User: How does a nanobody grip a surface that mixes greasy helix side chains with charges and exposed loop backbone? The target is a DUF6979 family protein from Erwiniaceae.

Target: MHKYSKAALITVEACASNLHLNLDDEWDKAIKTLGVSDKSCPKLAFKGLCSEGMVKGINPDRCLFKRESKNKNYAVKAANLLLTGHEADAKTLWGNVIHEKKAHNGQMFIVINLYNAGLLQKSNKSAE

Starting nanobody: EVQLVESGGGLVQAGGSLRLSCVASGIGQSHPSLAWYRQPPGNERDWVATILGGMRLYADSVKGRFTVSRDNAKNTLYLQMNSLEPEDTATYYCWDLINYIWGQGTLVTVSS

This is the structural model for those sequences.
């Protein structure tokens, strides 16, 4: 079971249904409801995708999380691979985005599950 | 546990219409986050449509021809398929995105 992927889907459902909800608050509620700890790797992967406008139904202009992070960069690269037709499981996708020995900690499950739900899109964030 | 049962498949001529149903049972709540997939003969499963958070999302190949809807009172997700083409021939699956549960599938055959 992909606990943090489920949290991401619950968060998207809530935030897409009510544009006034805070993304961070809904994520925190979802992980609490699922009985899991607040881990940064999957959280930053999910919020990083949202901040890039890569998650349908989530307006990046309202995303409070704007920090750059390695986990955001891994998630964005993996999402782009899936959107361009690369077939991949989590292990293969992780290998394509990591450049050194580092354990996968749930980031690719976020990306894959959003993709499988039809929720990923190319970044719609304005150019700098 | 949650169970999904698809129905409404069958044989239809090109240009025709079908409506598929996906009934959710087991838990007393409706399932707001469901998807339709299809598997053409000898091919992989392809995403068709998703209903989530008030959004209705469609694959480009079905946009404008297929419509997803939900009846929460009946715990039922519908897929209205219009202007069917032979390329729409597939087994159609309902999928619960949150609980990771597949239905058994319903076969749609579109003859030319």
């Amino acid at each position: 079971m992909h606990k943090y992927s489920k949290a991401a889907l619950i968060t998207v459902e809530a935030c897409a249904s009510n544009l006034h909800l805070n993304l961070d608050d809904e994520w925190d509620k979802a992980i609490k409801t699922l009985g899991v700890s607040d881990k940064s790797c999957p959280k930053l992967a999910f919020k990083g995708l949202c901040s890039e406008g890569m998650v349908k139904g989530i307006n990046p202009d309202r995303c409070l999380f704007k920090r750059e992070s390695k986990n955001k960069n891994y998630a964005v690269k993996a999402a782009n691979l899936l959107l361009t037709g690369h077939e991949a499981d989590a292990k293969t996708l992780w290998g394509n985005v990591i450049h050194e020995k580092k354990a996968h900690n749930g980031q690719m499950f976020i990306v894959i599950n959003l993709y499988n739900a039809g929720l990923l899109q190319k970044s719609n964030k304005s150019a700098e | 546990e949650v169970q999904l049962v698809e129905s409404g498949g069958g044989l239809v001529q090109a240009g025709g219409s079908l409506r598929l149903s996906c009934v959710a049972s087991g838990i007393g709540q409706s399932h707001p986050s469901l998807a339709w997939y299809r598997q053409p003969p000898g091919n992989e499963r392809d995403w068709v449509a998703t209903i989530l958070g008030g959004m209705r999302l469609y694959a480009d190949s079905v946009k404008g021809r297929f419509t997803v809807s939900r009846d929460n009172a009946k715990n039922t997700l519908y897929l209205q398929m219009n202007s069917l083409e032979p390329e729409d021939t597939a087994t159609y699956y309902c999928w619960d995105l949150i609980n990771y549960i597949w239905g058994q599938g319903t076969l749609v055959t579109v003859s030319s």

Advisor: It has to cover the nonpolar parts while leaving polar groups a partner or access to water. All structures and binding outcomes here are computed, not measured. Numbering runs sequentially along each chain, without an antibody scheme. Each round is compared with the reference, the best design so far.

User: Binder L57, in CDR2, rests against target K56. Is L57Y predicted to enhance affinity, reduce it, or be neutral?

Advisor: Reduce it. Tyrosine keeps target K56, reaches L119 and hydrogen-bonds to the G57 backbone, but binder M55 loses target K56 and G57. The ring may crowd its neighbor.

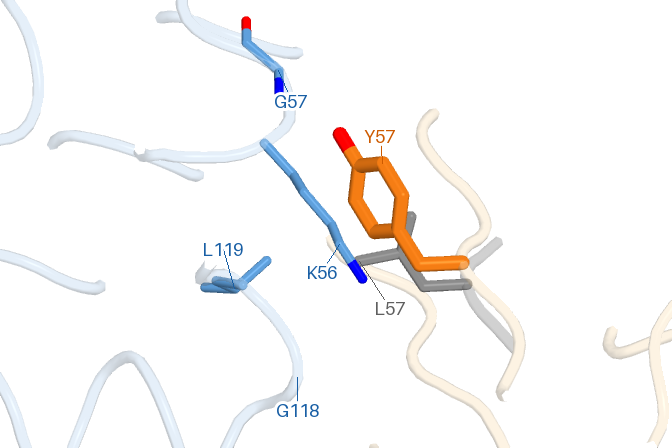
L57Y beside target K56, G57 and L119, with the old side chain gray, the new one orange and target residues blue. Each close-up shows one of several predicted models, with close polar atoms joined by dashes; the text follows the consensus of the predictions, so the two can differ.

User: In CDR2, T50 hydrogen-bonds to target A117's backbone, and G53's backbone to target S17. Is T50Q/G53R a predicted upgrade or downgrade?

Advisor: A large downgrade, with no reliable pose. Either longer side chain might obstruct a close approach, but their effects cannot be separated.

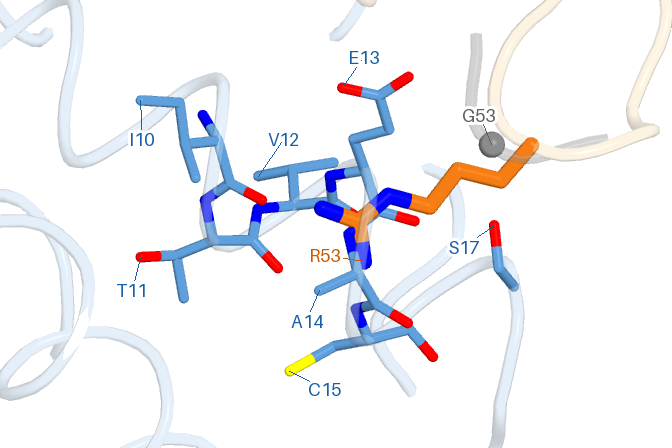
G53R overlaid on the reference pose near target E13 and S17.

User: CDR2's L52 lies against target V12 and E13, while CDR3's Y100 touches and hydrogen-bonds to target N113. Would I regret ordering L52D/Y100L?

Advisor: Probably; predicted binding gets much worse, and the placement is uncertain. Aspartate beside a valine and a glutamate seems unfavorable, though Y100L could contribute.

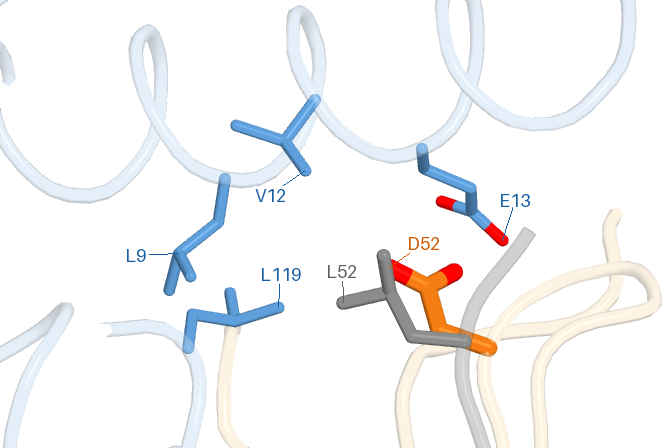
L52D overlaid on the reference pose near target V12, E13 and L119.

User: Statement: L52R, at that same contact with target V12 and E13, would impair recognition. True?

Advisor: True, predicted recognition suffers badly, leaving no dependable pose. Arginine could in principle pair with target E13, so the position probably needs nonpolar packing more than charge.

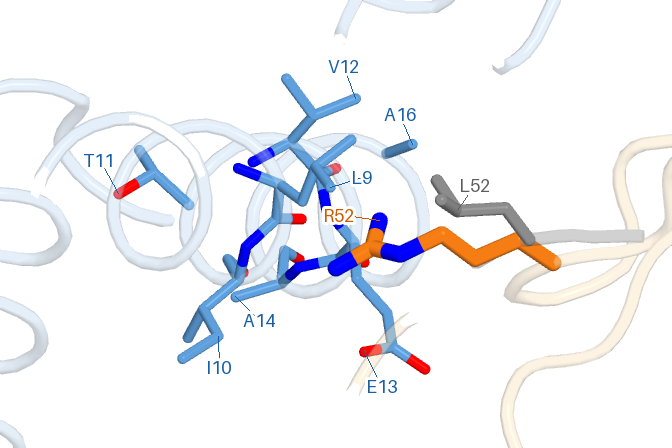
L52R overlaid on the reference pose near target L9, V12 and E13.

User: CDR1's S33 hydrogen-bonds to target E13, and CDR3's I98 contacts target K6 and L9. How would you classify S33I/I98V?

Advisor: Neutral in the prediction, so it is not kept. I33 trades the hydrogen bond for contact with target L9, while V98 retains only target K6. Gains and losses may cancel.

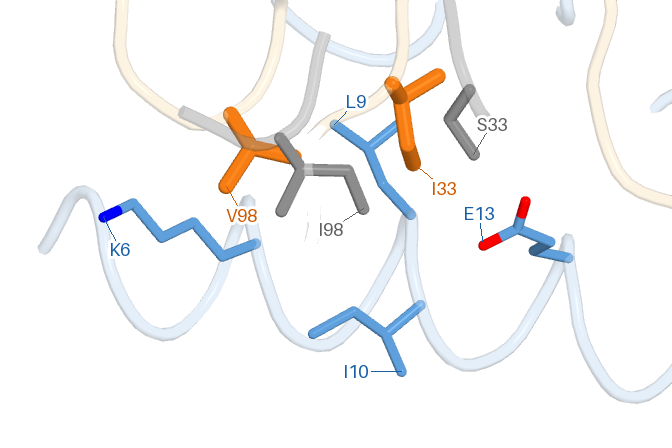
S33I/I98V with target K6, L9, I10 and E13.

User: CDR2's M55 covers target A16, K56 and G57. Is M55K an upgrade or a downgrade?

Advisor: A large predicted downgrade, without a trustworthy pose. Lysine likely brings positive charge too near target K56, where methionine offers uncharged packing.

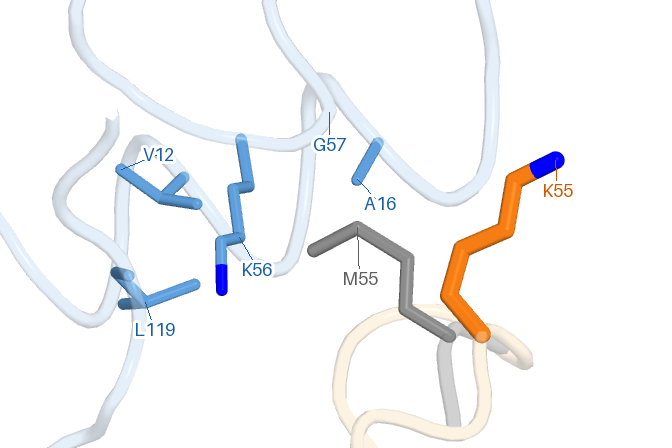
M55K overlaid on the reference pose near target A16, K56 and G57.

User: L52 sits on target V12 and E13, and CDR3's N99 grazes target K6. Would I regret L52M/N99E?

Advisor: No, predicted binding improves, and this becomes the reference. M52 keeps both contacts and adds target L119, while E99 forms a salt bridge with target K6. Binder I98 gains target I10, though G53 loses its hydrogen bond. Flexible nonpolar reach and charge pairing could both help; neither is isolated.

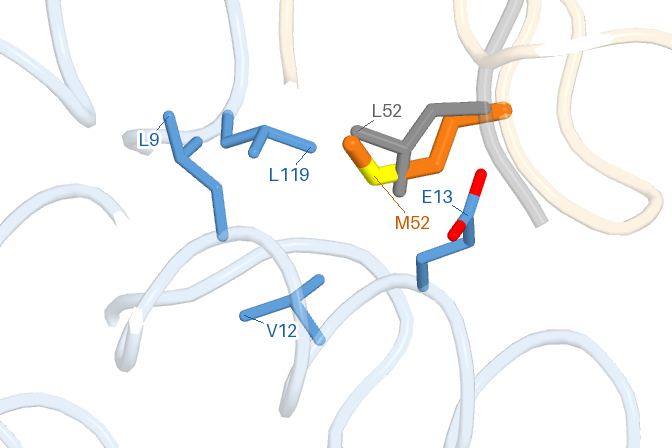
L52M with target L9, V12, E13 and L119.

User: On this reference, L57 still touches target K56. Statement: L57Y would impair recognition. True?

Advisor: True, according to the prediction. Tyrosine adds target L119, but binder M55 loses target K56, again suggesting crowding.

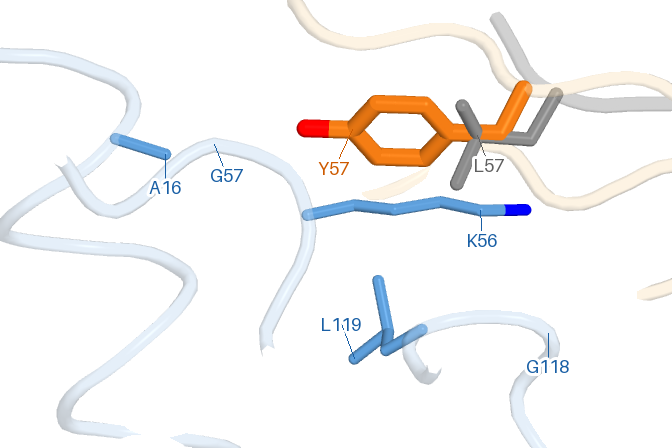
L57Y with target A16, K56, G57 and L119.

User: CDR3's L97 contacts target A117. How does L97V classify?

Advisor: As affinity-enhancing in the model, and it joins the reference. Valine holds target A117 and gains L9. Its shorter, branched shape may fit better between them.

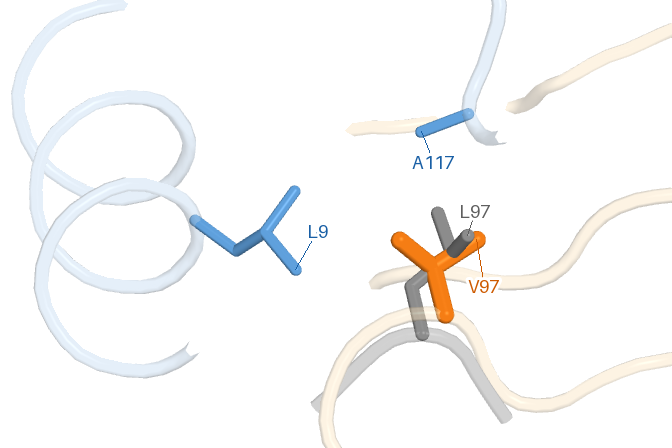
L97V with target L9 and A117.

User: L57 lies against target K56, and Y100 now against target M1. Is L57K/Y100L an upgrade or a downgrade?

Advisor: A large predicted downgrade. K57 still touches target K56, and L100 shifts to target H2 and N113. Binder Y37 gains packing on target N116, but S33 loses a backbone hydrogen bond to target E13, and M55 loses target G57. Repulsion between the lysines is plausible, though Y100L may share the blame.

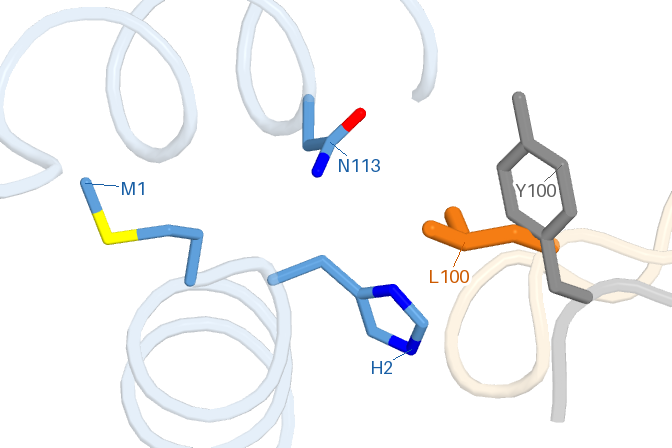
Y100L with target M1, H2 and N113.

User: With V97 in place and L57 on target K56, would I regret L57Y?

Advisor: Probably; predicted binding gets worse. Tyrosine reaches target L119 while binder M55 loses target K56 and G57. Across these backgrounds, the extra contact seems not to repay disturbing M55.

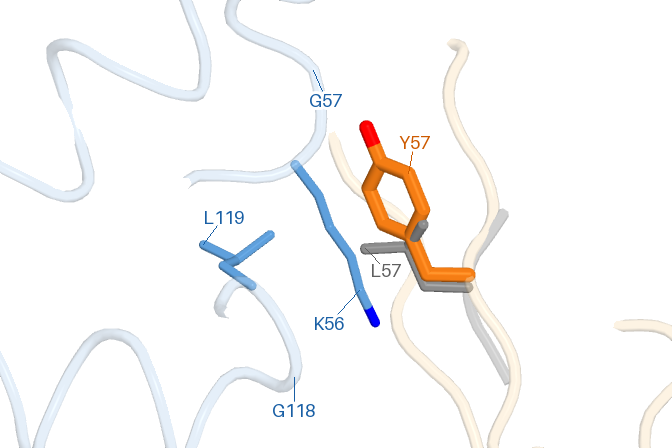
L57Y with target K56, G57, G118 and L119.

User: CDR1's Q29 has no consistent target contact. Statement: Q29P would impair recognition. True?

Advisor: Not true; predicted recognition stays steady, and the reference stands. Proline makes no lasting contact either. Binder E44 is no longer close to the like-charged target E87, without evident benefit.

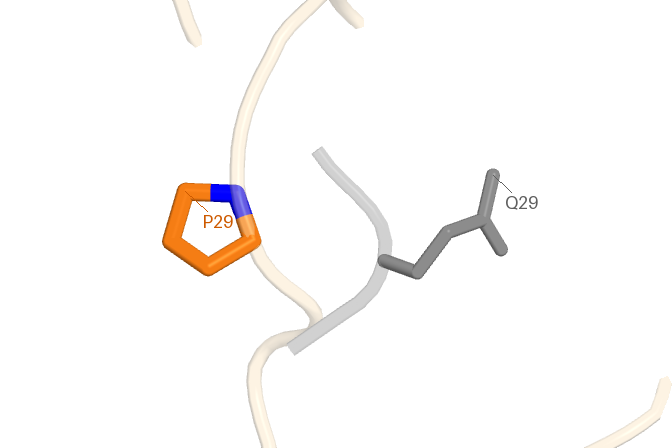
Q29P, with the reference binder overlaid on the new pose and no target residue near enough to draw.

User: S33 hydrogen-bonds to target E13 through both side chain and backbone. How would you classify S33K?

Advisor: Affinity-reducing, as modelled. Lysine forms a salt bridge with target E13, but binder M52, I98 and Y100 lose target V12, I10 and M1, respectively. Accommodating the long, charged side chain may loosen the surrounding fit.

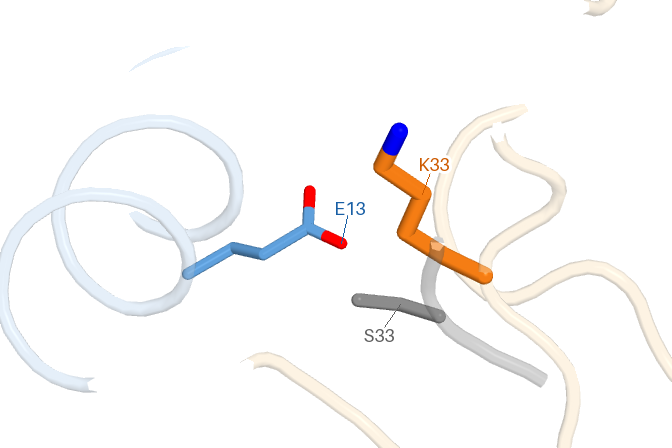
S33K with target E13.

User: M55 spans target A16, K56 and G57. Is M55V an upgrade or a downgrade?

Advisor: A predicted downgrade. Valine only brushes target A16, although binder L57 gains target L119. Together with M55K, this suggests the position needs both length and nonpolar character.

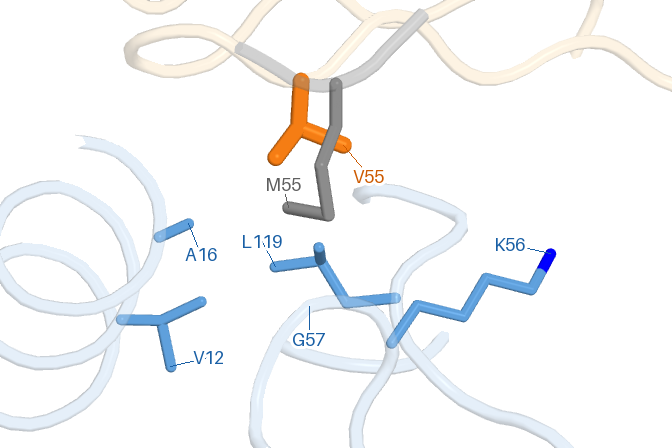
M55V with target A16, K56 and G57.

User: CDR1's P32 rests on target E13, and G53 now just skims target E13 and S17. Would I regret P32N/G53S?

Advisor: Not really; predicted binding is about unchanged, so the reference stays. S53 hydrogen-bonds to target E13's backbone and contacts A16 and S17, while N32 hardly reaches target E13. One may offset the other.

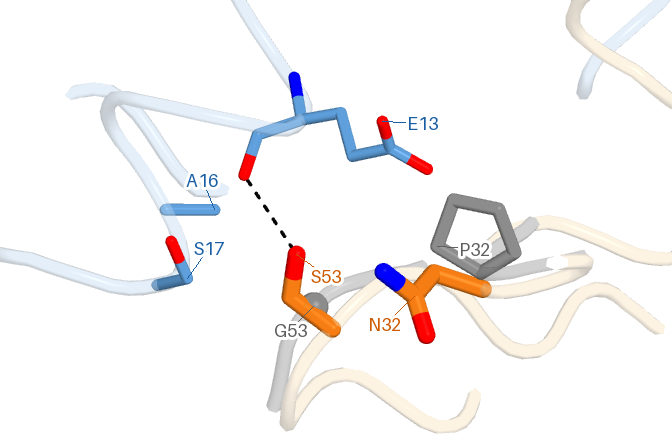
P32N/G53S with target E13, A16 and S17.

User: CDR3's W95 lies against target N116 and A117. Statement: W95Y would impair recognition. True?

Advisor: Not true; predicted recognition holds level, and W95 stays. Tyrosine keeps only target N116, and binder V97 loses target L9. Binder Y100 leaves target M1 and hydrogen-bonds to target S5 and the H2 backbone, perhaps compensating.

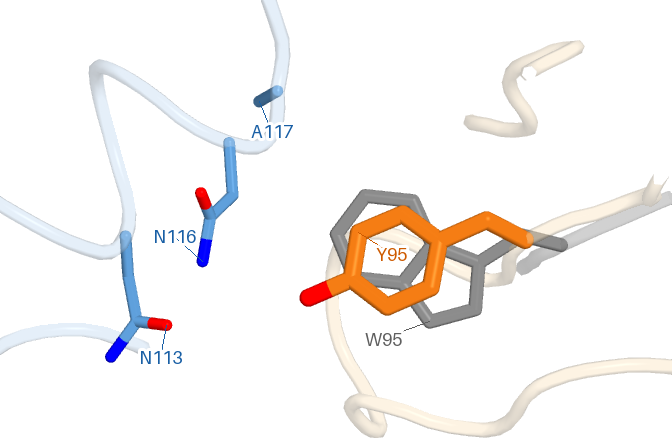
W95Y with target N113, N116 and A117.

User: Y100 touches target M1 in the reference. How does Y100D classify?

Advisor: As predicted to enhance affinity, so it is kept. Aspartate also touches target M1, so the contacts do not explain the gain. Negative charge may suit the region around the target's amino terminus and K6, but that is conjecture.

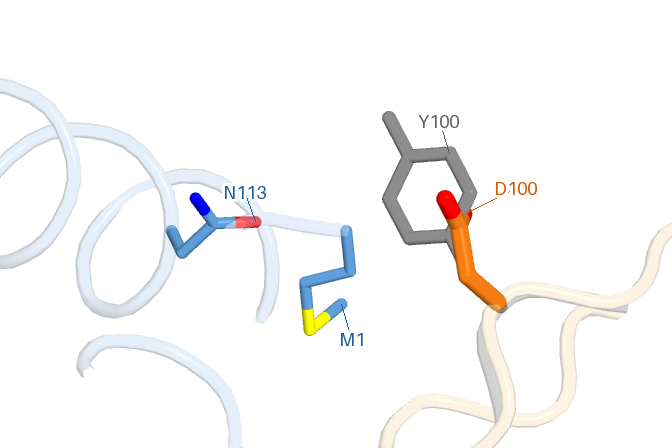
Y100D with target M1 and N113.

User: Which design comes out best, and what does this target want?

Advisor: The best carries L52M/L97V/N99E/Y100D. It is predicted to bind far better than the starting nanobody, with a confidently modelled interface.

Final sequence: EVQLVESGGGLVQAGGSLRLSCVASGIGQSHPSLAWYRQPPGNERDWVATIMGGMRLYADSVKGRFTVSRDNAKNTLYLQMNSLEPEDTATYYCWDVIEDIWGQGTLVTVSS

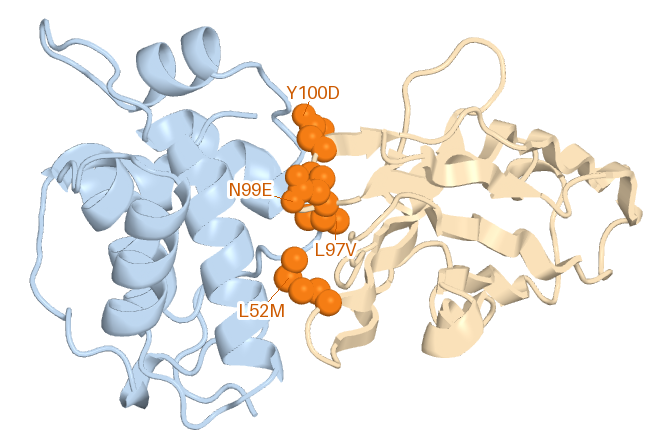
The final complex, with the target pale blue, the binder pale orange and side chains that differ from the start as orange spheres.

The predictions favor fitted, nonpolar side chains in CDR2: methionine at 52 against target V12, E13 and L119, methionine at 55 across target A16, K56 and G57, and leucine at 57. In CDR3, they favor compact V97 on target L9, with I98 covering target K6, L9 and I10. An aromatic residue at 95 meets target N116, while W47 rests on target A117 and G118.

Polar contacts frame this packing. Binder S33 hydrogen-bonds to target E13, and Y37 and T50 to the backbone of target N116 and A117. The preferred CDR3 has acids at 99, paired with target K6, and at 100, beside target M1, although E99's benefit is never separated from M52's.

The predictions argue against arginine at 52, lysine at 33 or 55, shortening 55 to valine, and tyrosine at 57. T50Q/G53R, L52D/Y100L and L57K/Y100L are disfavored as pairs. On this surface, a new contact seems worthwhile only when the neighboring packing survives.